The target here is a BspA family leucine-rich repeat surface protein from Spiroplasma, and the sequence studied may be a single domain of it. The surface that the binder covers is made of loops. It is rich in aromatic side chains, with a few apolar and charged residues among them. The binder is a nanobody, a single antibody domain whose three variable loops (CDR1, CDR2 and CDR3) supply most of the contacts. The structures and the direction of every binding change described below come from computation, and no measurement has confirmed them.

Target: MPKTIKEVPDKLPSEITSLNFMFLGASQFNQDLSTWDVSRVEDMVGTFANTLAFNQDISKWDSSKVVDMGYMFYKASLFNKDLSKWNVNEVLWHGWFAKNSEFENDPNKWPKFKN
Starting binder: QVQLVESGGGLVQAGGSLRLSCAASRSLSIFSLMGWYRQAPGKQRELVADIFGERITVYADSVKGRFTIARDNAKNTAYLQMNSLKPEDTAVYYCNAPDRDSEGEELWGQGTQVTVSS

A model of the two together, with the target as the first chain:
């Protein structure tokens, strides 16, 4: 069974290049992640999939190296912050980015995917 | 186009077990989602279980501890082991996946009937 994460460090370790499934199914997690340096992250597959409480502003994340955002908010219950300014020029696939989530209802807030 | 084919449904007594299979006609991405849904007569289709790759799983609360989803990527097949079956598990079971070749078009199988008698 997946573990429910409640807290993470204030800084993302610099060796981390993938956030795949990091918060999958987290029921109570809602910590401010704005201080994380994600500029080296290459994959965000399912990062907040099935989250129940997460709704923190991550609009300032540097997403410029990310190539895959598939399922990132799949079935995320509350998340609805404006990500429309994210640099997604390198994203190759974003299928089901927000399918069956609250965020699905606000596509104007999604990153402006090119494909 | 990738085809999904379910098998393994049938009639079983309450407390019994069934194993469903969902075979994909060709390889899907290792991180691809495969899932099982079910629909009972007069009800909406509901999630049973999702699996991402071979090890990352999510279950509906109503089946936790009784059902196990697994995936064998070498065979392009997902499995649903259903133990301790109850009459309320009676439904048509569908497998589901995004088609990465068509930008995530939703793929559904034809469904397999599971009937749990009291």
């Amino acid at each position: 069974m997946p573990k429910t994460i409640k807290e993470v460090p204030d800084k993302l370790p610099s060796e981390i290049t993938s956030l795949n499934f990091m918060f999958l199914g987290a029921s109570q997690f809602n910590q401010d992640l704005s201080t994380w340096d994600v500029s080296r992250v290459e994959d965000m597959v399912g990062t907040f999939a099935n989250t129940l409480a997460f709704n923190q502003d991550i609009s300032k994340w540097d997403s410029s190296k990310v190539v895959d955002m598939g399922y990132m908010f799949y079935k995320a219950s509350l998340f609805n912050k404006d990500l429309s300014k994210w640099n997604v020029n390198e994203v190759l696939w974003h299928g089901w980015f927000a399918k069956n989530s609250e965020f699905e209802n606000d596509p104007n807030k999604w990153p402006k995917f090119k494909n | 186009q990738v085809q999904l084919v379910e098998s393994g449904g049938g009639l079983v007594q309450a407390g019994g077990s069934l194993r469903l299979s969902c075979a994909a006609s060709r390889s899907l991405s290792i991180f691809s989602l495969m899932g099982w849904y079910r629909q009972a007569p007069g009800k909406q289709r509901e999630l049973v279980a999702d699996i991402f790759g071979e090890r990352i799983t999510v279950y509906a609360d109503s089946v936790k501890g009784r059902f196990t989803i697994a995936r064998d990527n070498a065979k392009n097949t997902a499995y649903l082991q259903m133990n301790s079956l109850k009459p309320e598990d009676t439904a048509v079971y569908y497998c589901n996946a995004p088609d990465r070749d068509s930008e995530g078009e939703e793929l559904w199988g034809q469904g397999t009937q599971v009937t749990v008698s009291s």

Residues are numbered sequentially along each chain as shown, not by an antibody scheme.

In the starting model, the target's Tyr71, Tyr74 and Trp96 form the aromatic middle of the site. CDR1 meets it through the binder's Leu33, and CDR3 through the binder's Pro98. In CDR2, the binder's Phe52 spans the target's Phe21, Tyr71 and Tyr74, while Ile56 and Val58 reach Phe21 and Leu24. Charge contributes at the edges: the binder's Asp50 pairs with the target's Lys75, and its Glu106 with the target's Lys99. This design is the first baseline; a candidate replaces it only when its predicted binding is better.

## Candidate 1: I56N

The substitution lies in CDR2, where the binder's Ile56 packs against the target's Phe21. Taken on its own, I56N is predicted to favor binding, and it becomes the baseline. Asn56 still touches Phe21 and adds Leu24, which the binder's Phe52 now reaches too, although the salt bridge from Glu106 to the target's Lys99 disappears. A polar side chain may suit this spot better if it stays partly exposed to water.

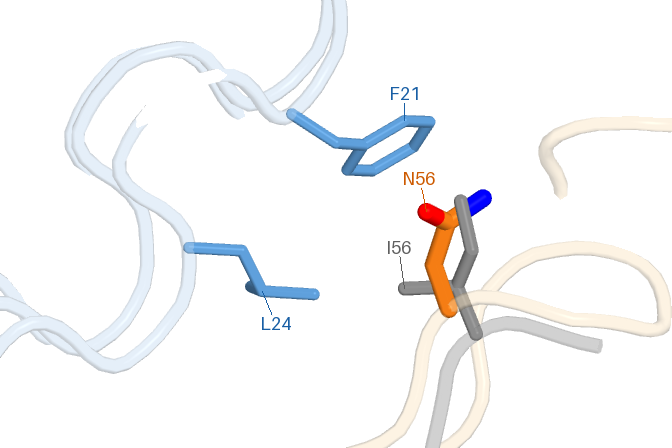
Close-up of I56N beside the target's Phe21 and Leu24, with the old side chain in gray, the new one in orange and the target's residues in blue. These views use one predicted model apiece and draw its polar contacts as dashes; the text goes by what most predictions agree on, which may be fewer bonds.

## Candidate 2: S32V

In CDR1, the binder's Ser32 makes only slight contact with the target's Tyr71. It is the S32V variant whose binding is assessed here, and that binding is predicted to be far weaker than the baseline's, which stays in place. Val32 actually packs more fully against Tyr71, but the neighboring Leu33 loses its backbone hydrogen bond to the same residue. The lost bond probably outweighs the added apolar contact, though it may not account for so large a drop.

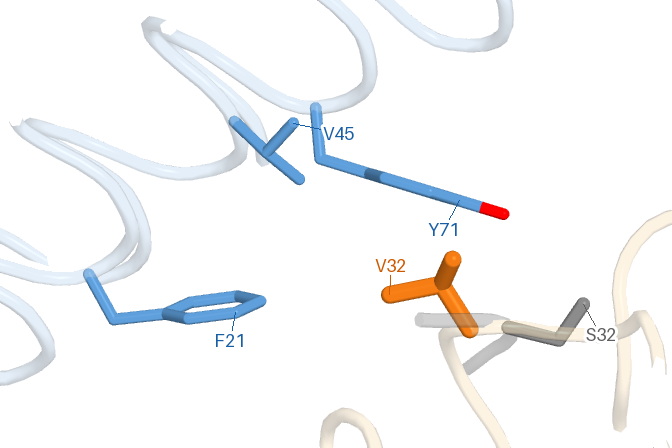
Close-up of S32V, with the target's Phe21, Val45 and Tyr71.

## Candidate 3: N56K, N96Y and G104N

Three substitutions arrive together. The binder's Asn56 touches the target's Phe21 and Leu24, Asn96 has no steady contact, and Gly104 makes a backbone hydrogen bond to Trp96. Our model suggests that the combination hinders recognition of the target, so the baseline is kept. Lys56 holds the same two neighbors, Tyr96 gains a hydrogen bond to the target's Tyr74, and the backbone bond at 104 moves to Lys99. The binder's Asp50 also gains a hydrogen bond to the target's Asn50. These contacts do not explain the decline, and no single substitution can be blamed.

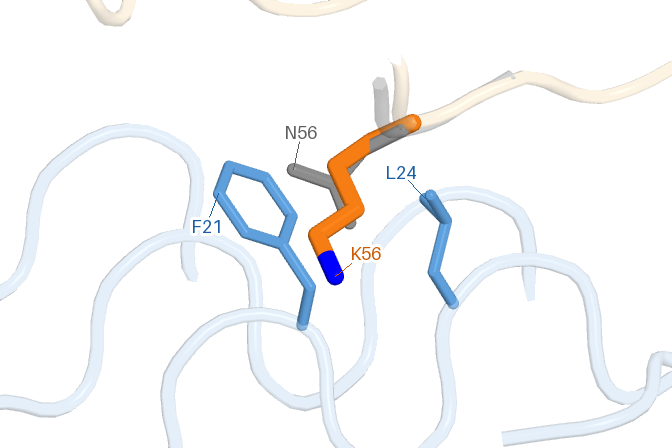
Close-up of N56K, with the target's Phe21 and Leu24.

## Candidate 4: V58E

The binder's Val58, in CDR2, packs against the target's Leu24 and Asn50. Predicted consequence of V58E: severely weakened binding, and the baseline stands. The model does not settle on a reliable placement for this variant, so its new contacts cannot be read. The likely reason is that a charged side chain is a poor replacement for an apolar one beside Leu24.

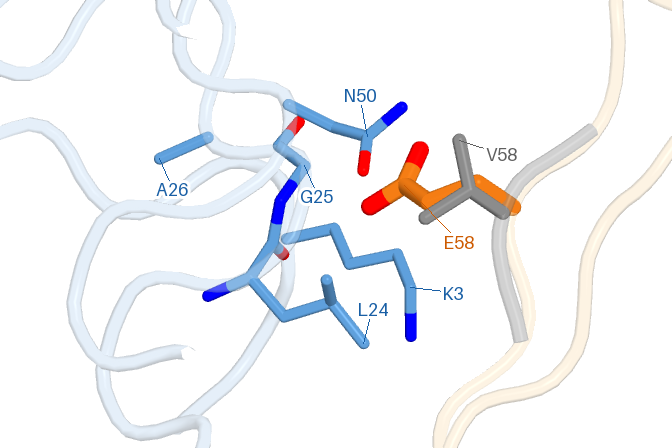
Close-up of V58E, the variant laid onto the earlier design's pose, with the target's Lys3, Leu24, Gly25, Ala26 and Asn50.

## Candidate 5: P98V

In CDR3, the binder's Pro98 packs against the target's Tyr71 and Trp96. Predicted binding verdict, P98V in the binder: improved, and this candidate becomes the baseline. Val98 keeps Trp96 but gives up Tyr71. Meanwhile the binder's Arg100 forms a salt bridge with the target's Asp68, and this pairing of opposite charges may more than repay the lost contact.

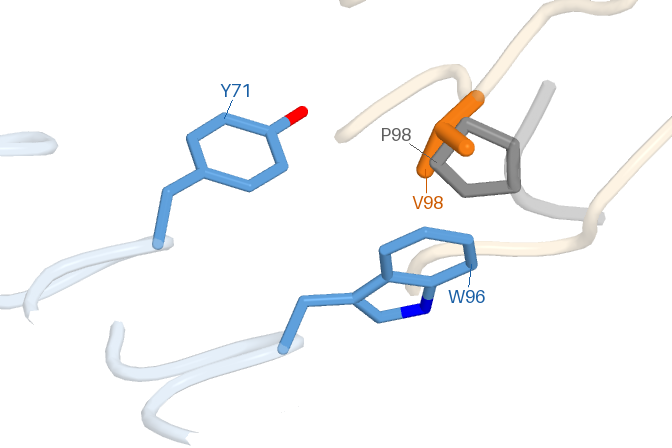
Close-up of P98V, with the target's Tyr71 and Trp96.

## Candidate 6: T57W

The binder's Thr57, in CDR2, just grazes the target's Leu24. Taken on its own, T57W is predicted to be roughly binding-neutral, and the baseline does not change. Trp57 also does no more than graze Leu24. The larger aromatic surface apparently finds little to rest on here.

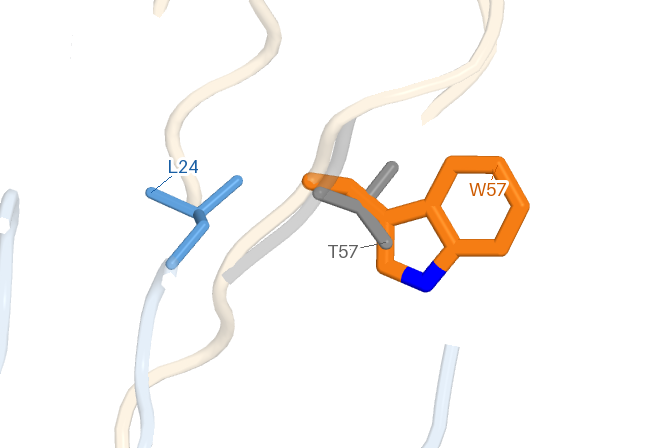
Close-up of T57W, with the target's Leu24.

## Candidate 7: F31Y, F52P and V58A

This candidate changes three contact residues. The binder's Phe31 packs against the target's Phe21 and Val45, Phe52 covers Phe21, Leu24, Tyr71 and Tyr74, and Val58 touches Leu24 and Asn50. It is the triple variant whose binding is assessed, and that binding is predicted to be far weaker than the baseline's, which is retained. No dependable placement emerges, so the new contacts are unknown. Two of the substitutions, F52P and V58A, shrink apolar side chains, which probably costs contact, but the shares cannot be separated.

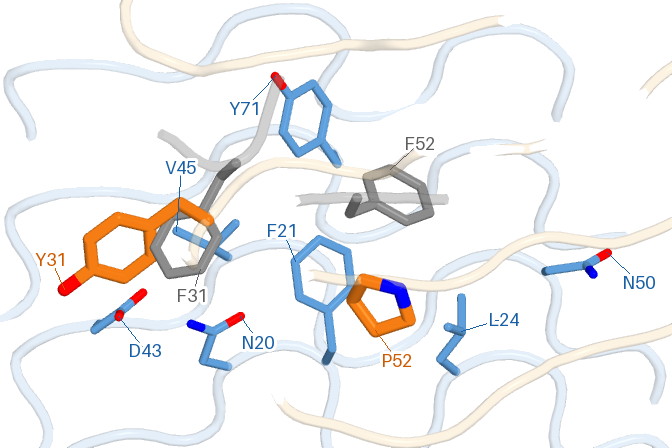
Close-up of F52P and F31Y, with the target's Asn20, Phe21, Leu24, Asp43, Val45, Asn50 and Tyr71.

## Candidate 8: V98L, S102Y and E103P

All three substitutions fall in CDR3. The binder's Val98 packs against the target's Trp96, while Ser102 and Glu103 have no steady contact. Our model suggests that the combination enhances recognition of the target, and it becomes the baseline. Leu98 reaches both Tyr74 and Trp96 and makes a backbone hydrogen bond to Tyr71. Tyr102 and Pro103 add light touches near Trp96, Asp99 gains a backbone hydrogen bond to Trp96, and Arg100 now packs on the target's Asp68 and Gly70. In exchange, the salt bridge from Asp50 to the target's Lys75 and the backbone bond from Gly104 are lost. Leucine's larger apolar side chain may help, but the gain belongs to the set.

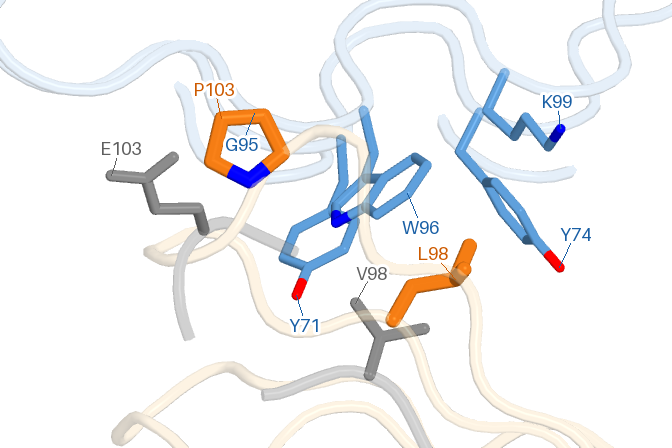
Close-up of V98L and E103P, with the target's Tyr71, Tyr74, Gly95, Trp96 and Lys99.

## Candidate 9: Y102D

The binder's Tyr102 brushes the target's Trp96. Predicted consequence of Y102D: binding roughly preserved, with the baseline unchanged. Asp102 makes the same faint contact, so this position probably contributes little through its side chain.

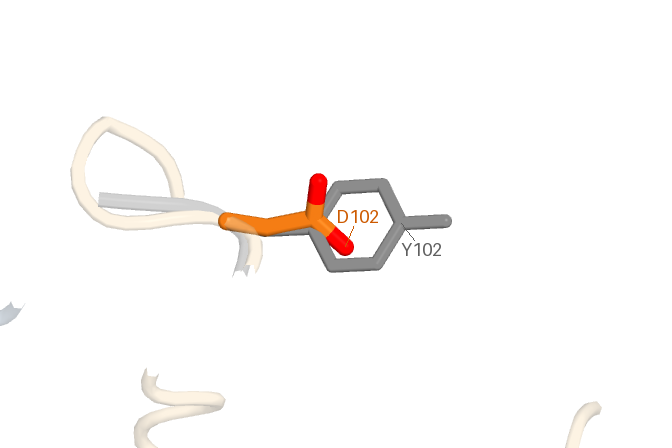
Close-up of Y102D, where no target residue is close enough to be drawn.

## Candidate 10: F52L, R100W and G104L

The binder's Phe52 covers the target's Phe21, Leu24, Tyr71 and Tyr74. Arg100 packs among Asp68, Gly70, Tyr71 and Trp93, with a salt bridge to Asp68 and a backbone hydrogen bond to Tyr71. Gly104 lightly touches Trp96. Predicted binding verdict for the three together: much worsened, so the baseline holds. The variant has no trustworthy placement. Tryptophan cannot replace arginine's charge opposite Asp68, which is one plausible cost among three changes.

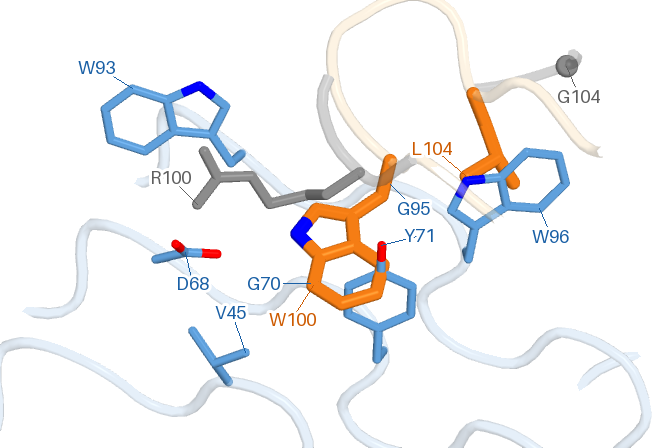
Close-up of R100W and G104L, the variant laid onto the earlier design's pose, with the target's Val45, Asp68, Gly70, Tyr71, Trp93, Gly95 and Trp96.

## Candidate 11: S32N, F52D and Y102S

The binder's Ser32 grazes the target's Tyr71, Phe52 spans Phe21, Leu24, Tyr71 and Tyr74, and Tyr102 brushes Trp96. Taken together, these substitutions are predicted to disfavor binding strongly, and the baseline remains. The new contacts cannot be read with confidence. A charged aspartate in place of Phe52, amid largely apolar and aromatic neighbors, is a likely contributor, though not an isolated one.

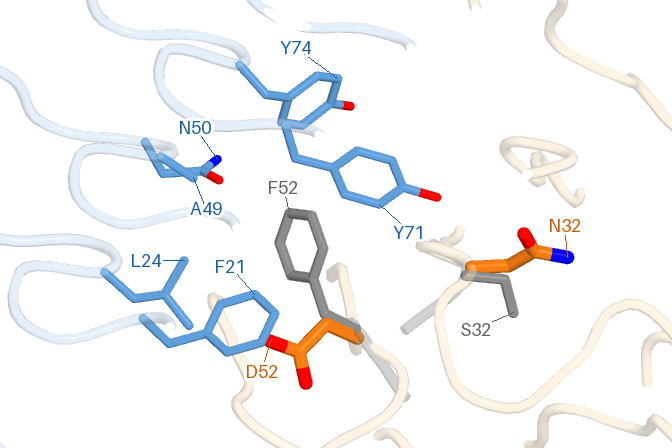
Close-up of F52D and S32N, the variant laid onto the earlier design's pose, with the target's Phe21, Leu24, Ala49, Asn50, Tyr71 and Tyr74.

## Candidate 12: F52W, R100G and E105I

Phe52 and Arg100 hold the broad contacts just described, and the binder's Glu105 lightly touches the target's Trp96. It is this triple variant whose binding is assessed, and that binding is predicted to be far weaker than the baseline's, which stays. Trp52 keeps Phe21 and Leu24 but loses both tyrosines. Gly100 retains only the backbone hydrogen bond to Tyr71, and Ile105 touches Trp96 as faintly as before. Elsewhere, Phe31 loses Val45, Leu33 its backbone bond to Tyr71, and Tyr37 its hydrogen bond to Tyr74. Glycine has no side chain to pair with Asp68, which probably accounts for part of the loss.

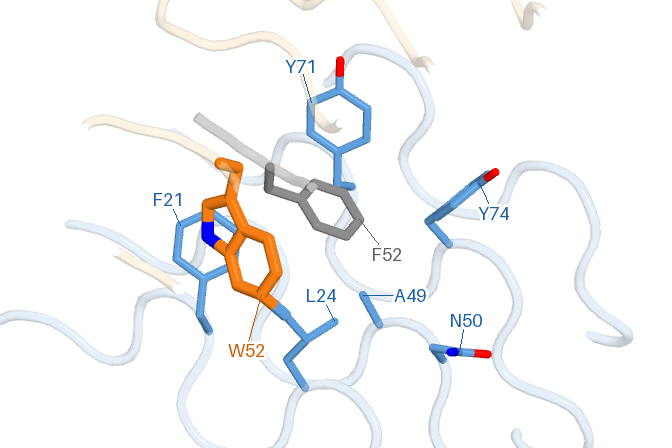
Close-up of F52W, with the target's Phe21, Leu24, Ala49, Asn50, Tyr71 and Tyr74.

## Candidate 13: F31D, L98F and D101P

The binder's Phe31 packs against the target's Phe21 and Val45. Leu98 packs on Tyr74 and Trp96 and makes a backbone hydrogen bond to Tyr71, while Asp101 grazes Trp93. Our model suggests that the combination hinders recognition of the target; the baseline is kept. Asp31 now only skims Tyr71, and Pro101 still grazes Trp93. Phe98 packs on Tyr71, Gly95 and Trp96, without the backbone bond. The binder's Leu33 gains Trp96, but Asp99 loses its backbone bond there and Arg100 its packing on Asp68 and Gly70. Phenylalanine's bulk may fit less well at 98, though the shared changes leave this open.

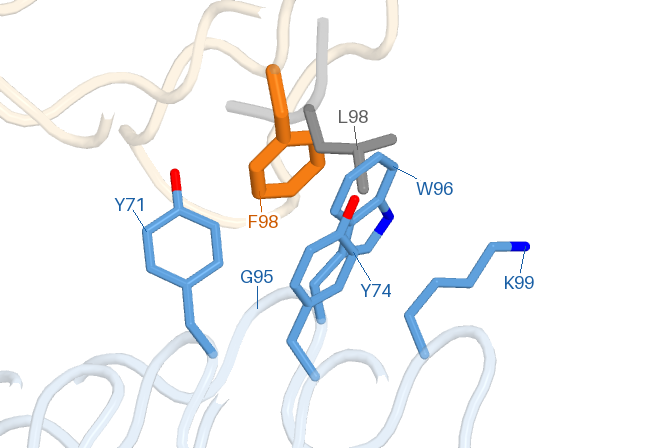
Close-up of L98F, with the target's Tyr71, Tyr74, Gly95, Trp96 and Lys99.

## Candidate 14: S29F

The binder's Ser29, in CDR1, has no steady contact with the target. Predicted consequence of S29F: weakened binding, leaving the baseline in place. Phe29 does not reach the target either, yet Phe31 loses Val45 and Arg100 loses its packing on Asp68 and Gly70. The effect therefore seems indirect, and the contacts do not show how it arises.

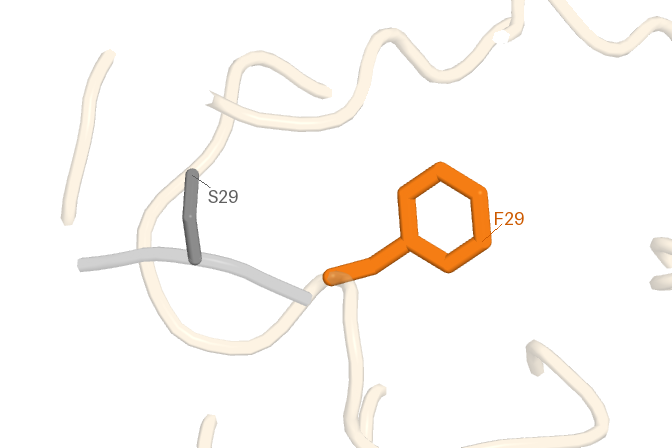
Close-up of S29F, the old binder laid onto the new pose, where no target residue is close enough to be drawn.

## Candidate 15: L98R

This substitution replaces the binder's Leu98, with its packing on the target's Tyr74 and Trp96 and its backbone hydrogen bond to Tyr71. Predicted binding verdict, L98R in the binder: much worsened, and the baseline is unchanged. The variant's placement is too uncertain to read. Arginine's charge is probably costly where leucine offers an apolar surface to aromatic rings.

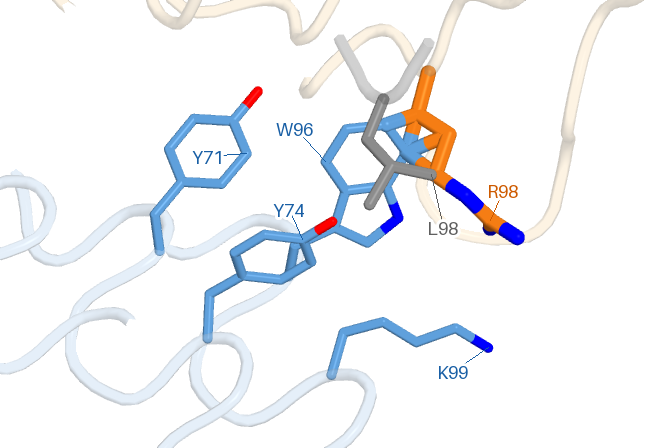
Close-up of L98R, with the target's Tyr71, Tyr74, Trp96 and Lys99.

## Candidate 16: F31W, L98F and G104A

Phe31 and Leu98 hold their baseline contacts, and the binder's Gly104 lightly touches the target's Trp96. Taken together, the three substitutions are predicted to disfavor binding, and the baseline stays. Trp31 keeps Phe21, loses Val45 and gains a backbone hydrogen bond to Tyr71; Ala104 has no steady contact. Phe98 again packs on Tyr71, Gly95 and Trp96, and Leu33 again gains Trp96. The contacts lost by Asp99 and Arg100 match those lost in Candidate 13. That recurrence fits a poorer match for phenylalanine at 98, but does not isolate it.

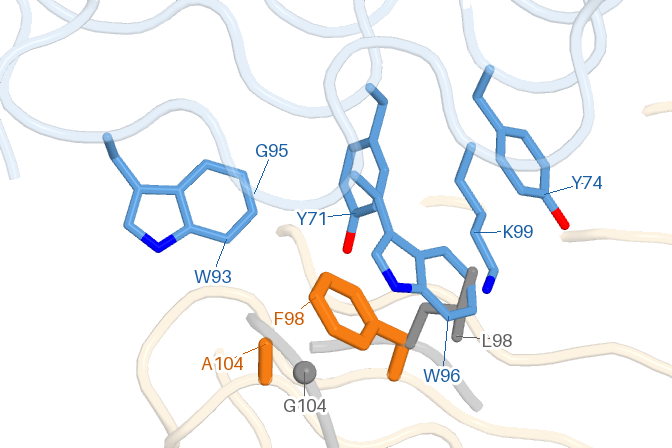
Close-up of L98F and G104A, with the target's Tyr71, Tyr74, Trp93, Gly95, Trp96 and Lys99.

## Candidate 17: F31E

Here the binder's Phe31, packed on the target's Phe21 and Val45, changes alone. It is the F31E variant whose binding is assessed, and that binding is predicted to be about on par with the baseline's, which is kept. Glu31 only skims Phe21 and Tyr71. Arg100 loses its packing on Asp68, Gly70 and Trp93, while the binder's Asp50 gains packing on Tyr74. Position 31 apparently tolerates a charged side chain, perhaps because its apolar contacts are not essential.

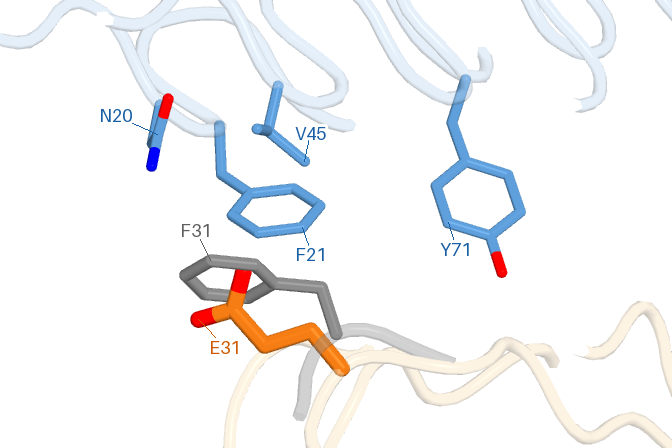
Close-up of F31E, with the target's Asn20, Phe21, Val45 and Tyr71.

## Candidate 18: L33E

The binder's Leu33 packs on the target's Tyr71 and Tyr74 and makes a backbone hydrogen bond to Tyr71. Our model suggests that L33E has little effect on recognition of the target, and the baseline does not move. Glu33 keeps all of these contacts and adds a hydrogen bond to Tyr74. The cost of bringing a charge against aromatic rings may cancel that gain.

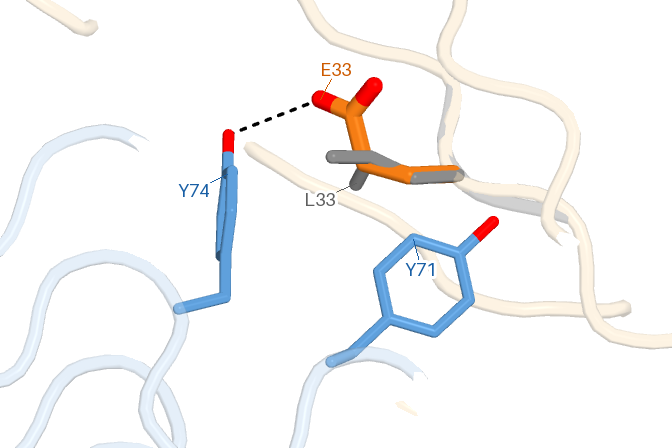
Close-up of L33E, with the target's Tyr71 and Tyr74.

## Candidate 19: F31M

Phe31 is again the residue replaced, from its place against the target's Phe21 and Val45. Predicted consequence of F31M: binding roughly preserved, so the baseline stays as it is. Met31 keeps Phe21 but not Val45, and the binder's Asp50 gains packing on Tyr74. Methionine is also apolar, which probably lets it stand in for phenylalanine here.

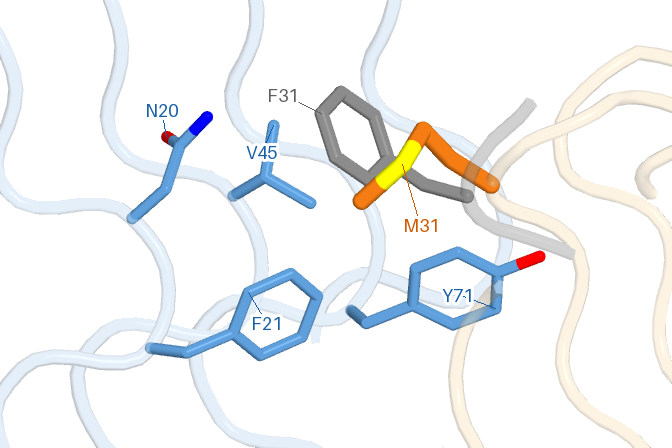
Close-up of F31M, with the target's Asn20, Phe21, Val45 and Tyr71.

## The best design and what the target wants

The best design is Candidate 8. Relative to the start it carries I56N, P98L, S102Y and E103P, and its binding is predicted to be far stronger.

Final binder: QVQLVESGGGLVQAGGSLRLSCAASRSLSIFSLMGWYRQAPGKQRELVADIFGERNTVYADSVKGRFTIARDNAKNTAYLQMNSLKPEDTAVYYCNALDRDYPGEELWGQGTQVTVSS

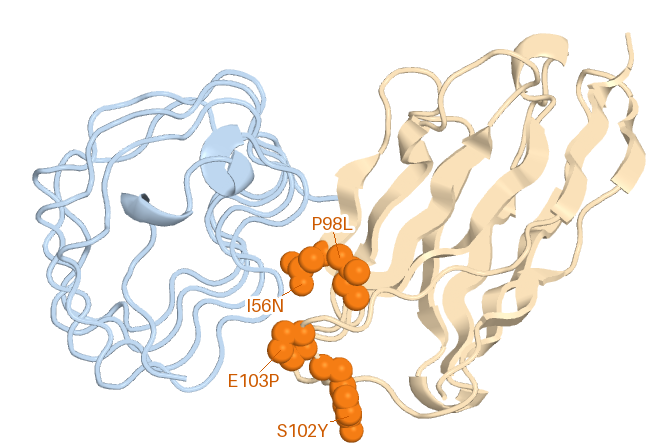
The whole final complex, with the target in pale blue, the binder in pale orange and the side chains that differ from the start as orange spheres.

The predictions favor a binder that lays apolar side chains over the target's aromatic middle and places charge only where a partner waits. At position 98, a mid-sized apolar residue looks best: valine improves on proline, leucine belongs to a further gain, arginine fails badly, and phenylalanine appears only in weakened combinations. Position 52 seems to want phenylalanine, which bridges Phe21, Leu24, Tyr71 and Tyr74; proline, leucine, aspartate and tryptophan all sit in much weaker candidates, though never alone. Position 58 favors valine beside Leu24 and Asn50. Glutamate there is strongly disfavored, and alanine is untested by itself.

Arginine at 100 suits the target's Asp68, and both candidates that remove it fare far worse, again alongside other changes. Position 56 accepts polar asparagine in preference to isoleucine. Serine at 32 is best left alone, since valine there is predicted to be very costly, perhaps by disturbing the backbone bond between Leu33 and Tyr71. Positions 31, 33, 57 and 102 are more forgiving, as single substitutions there change little. Finally, a residue that never touches the target can still matter: bulk at position 29 is predicted to weaken binding, so it is best avoided.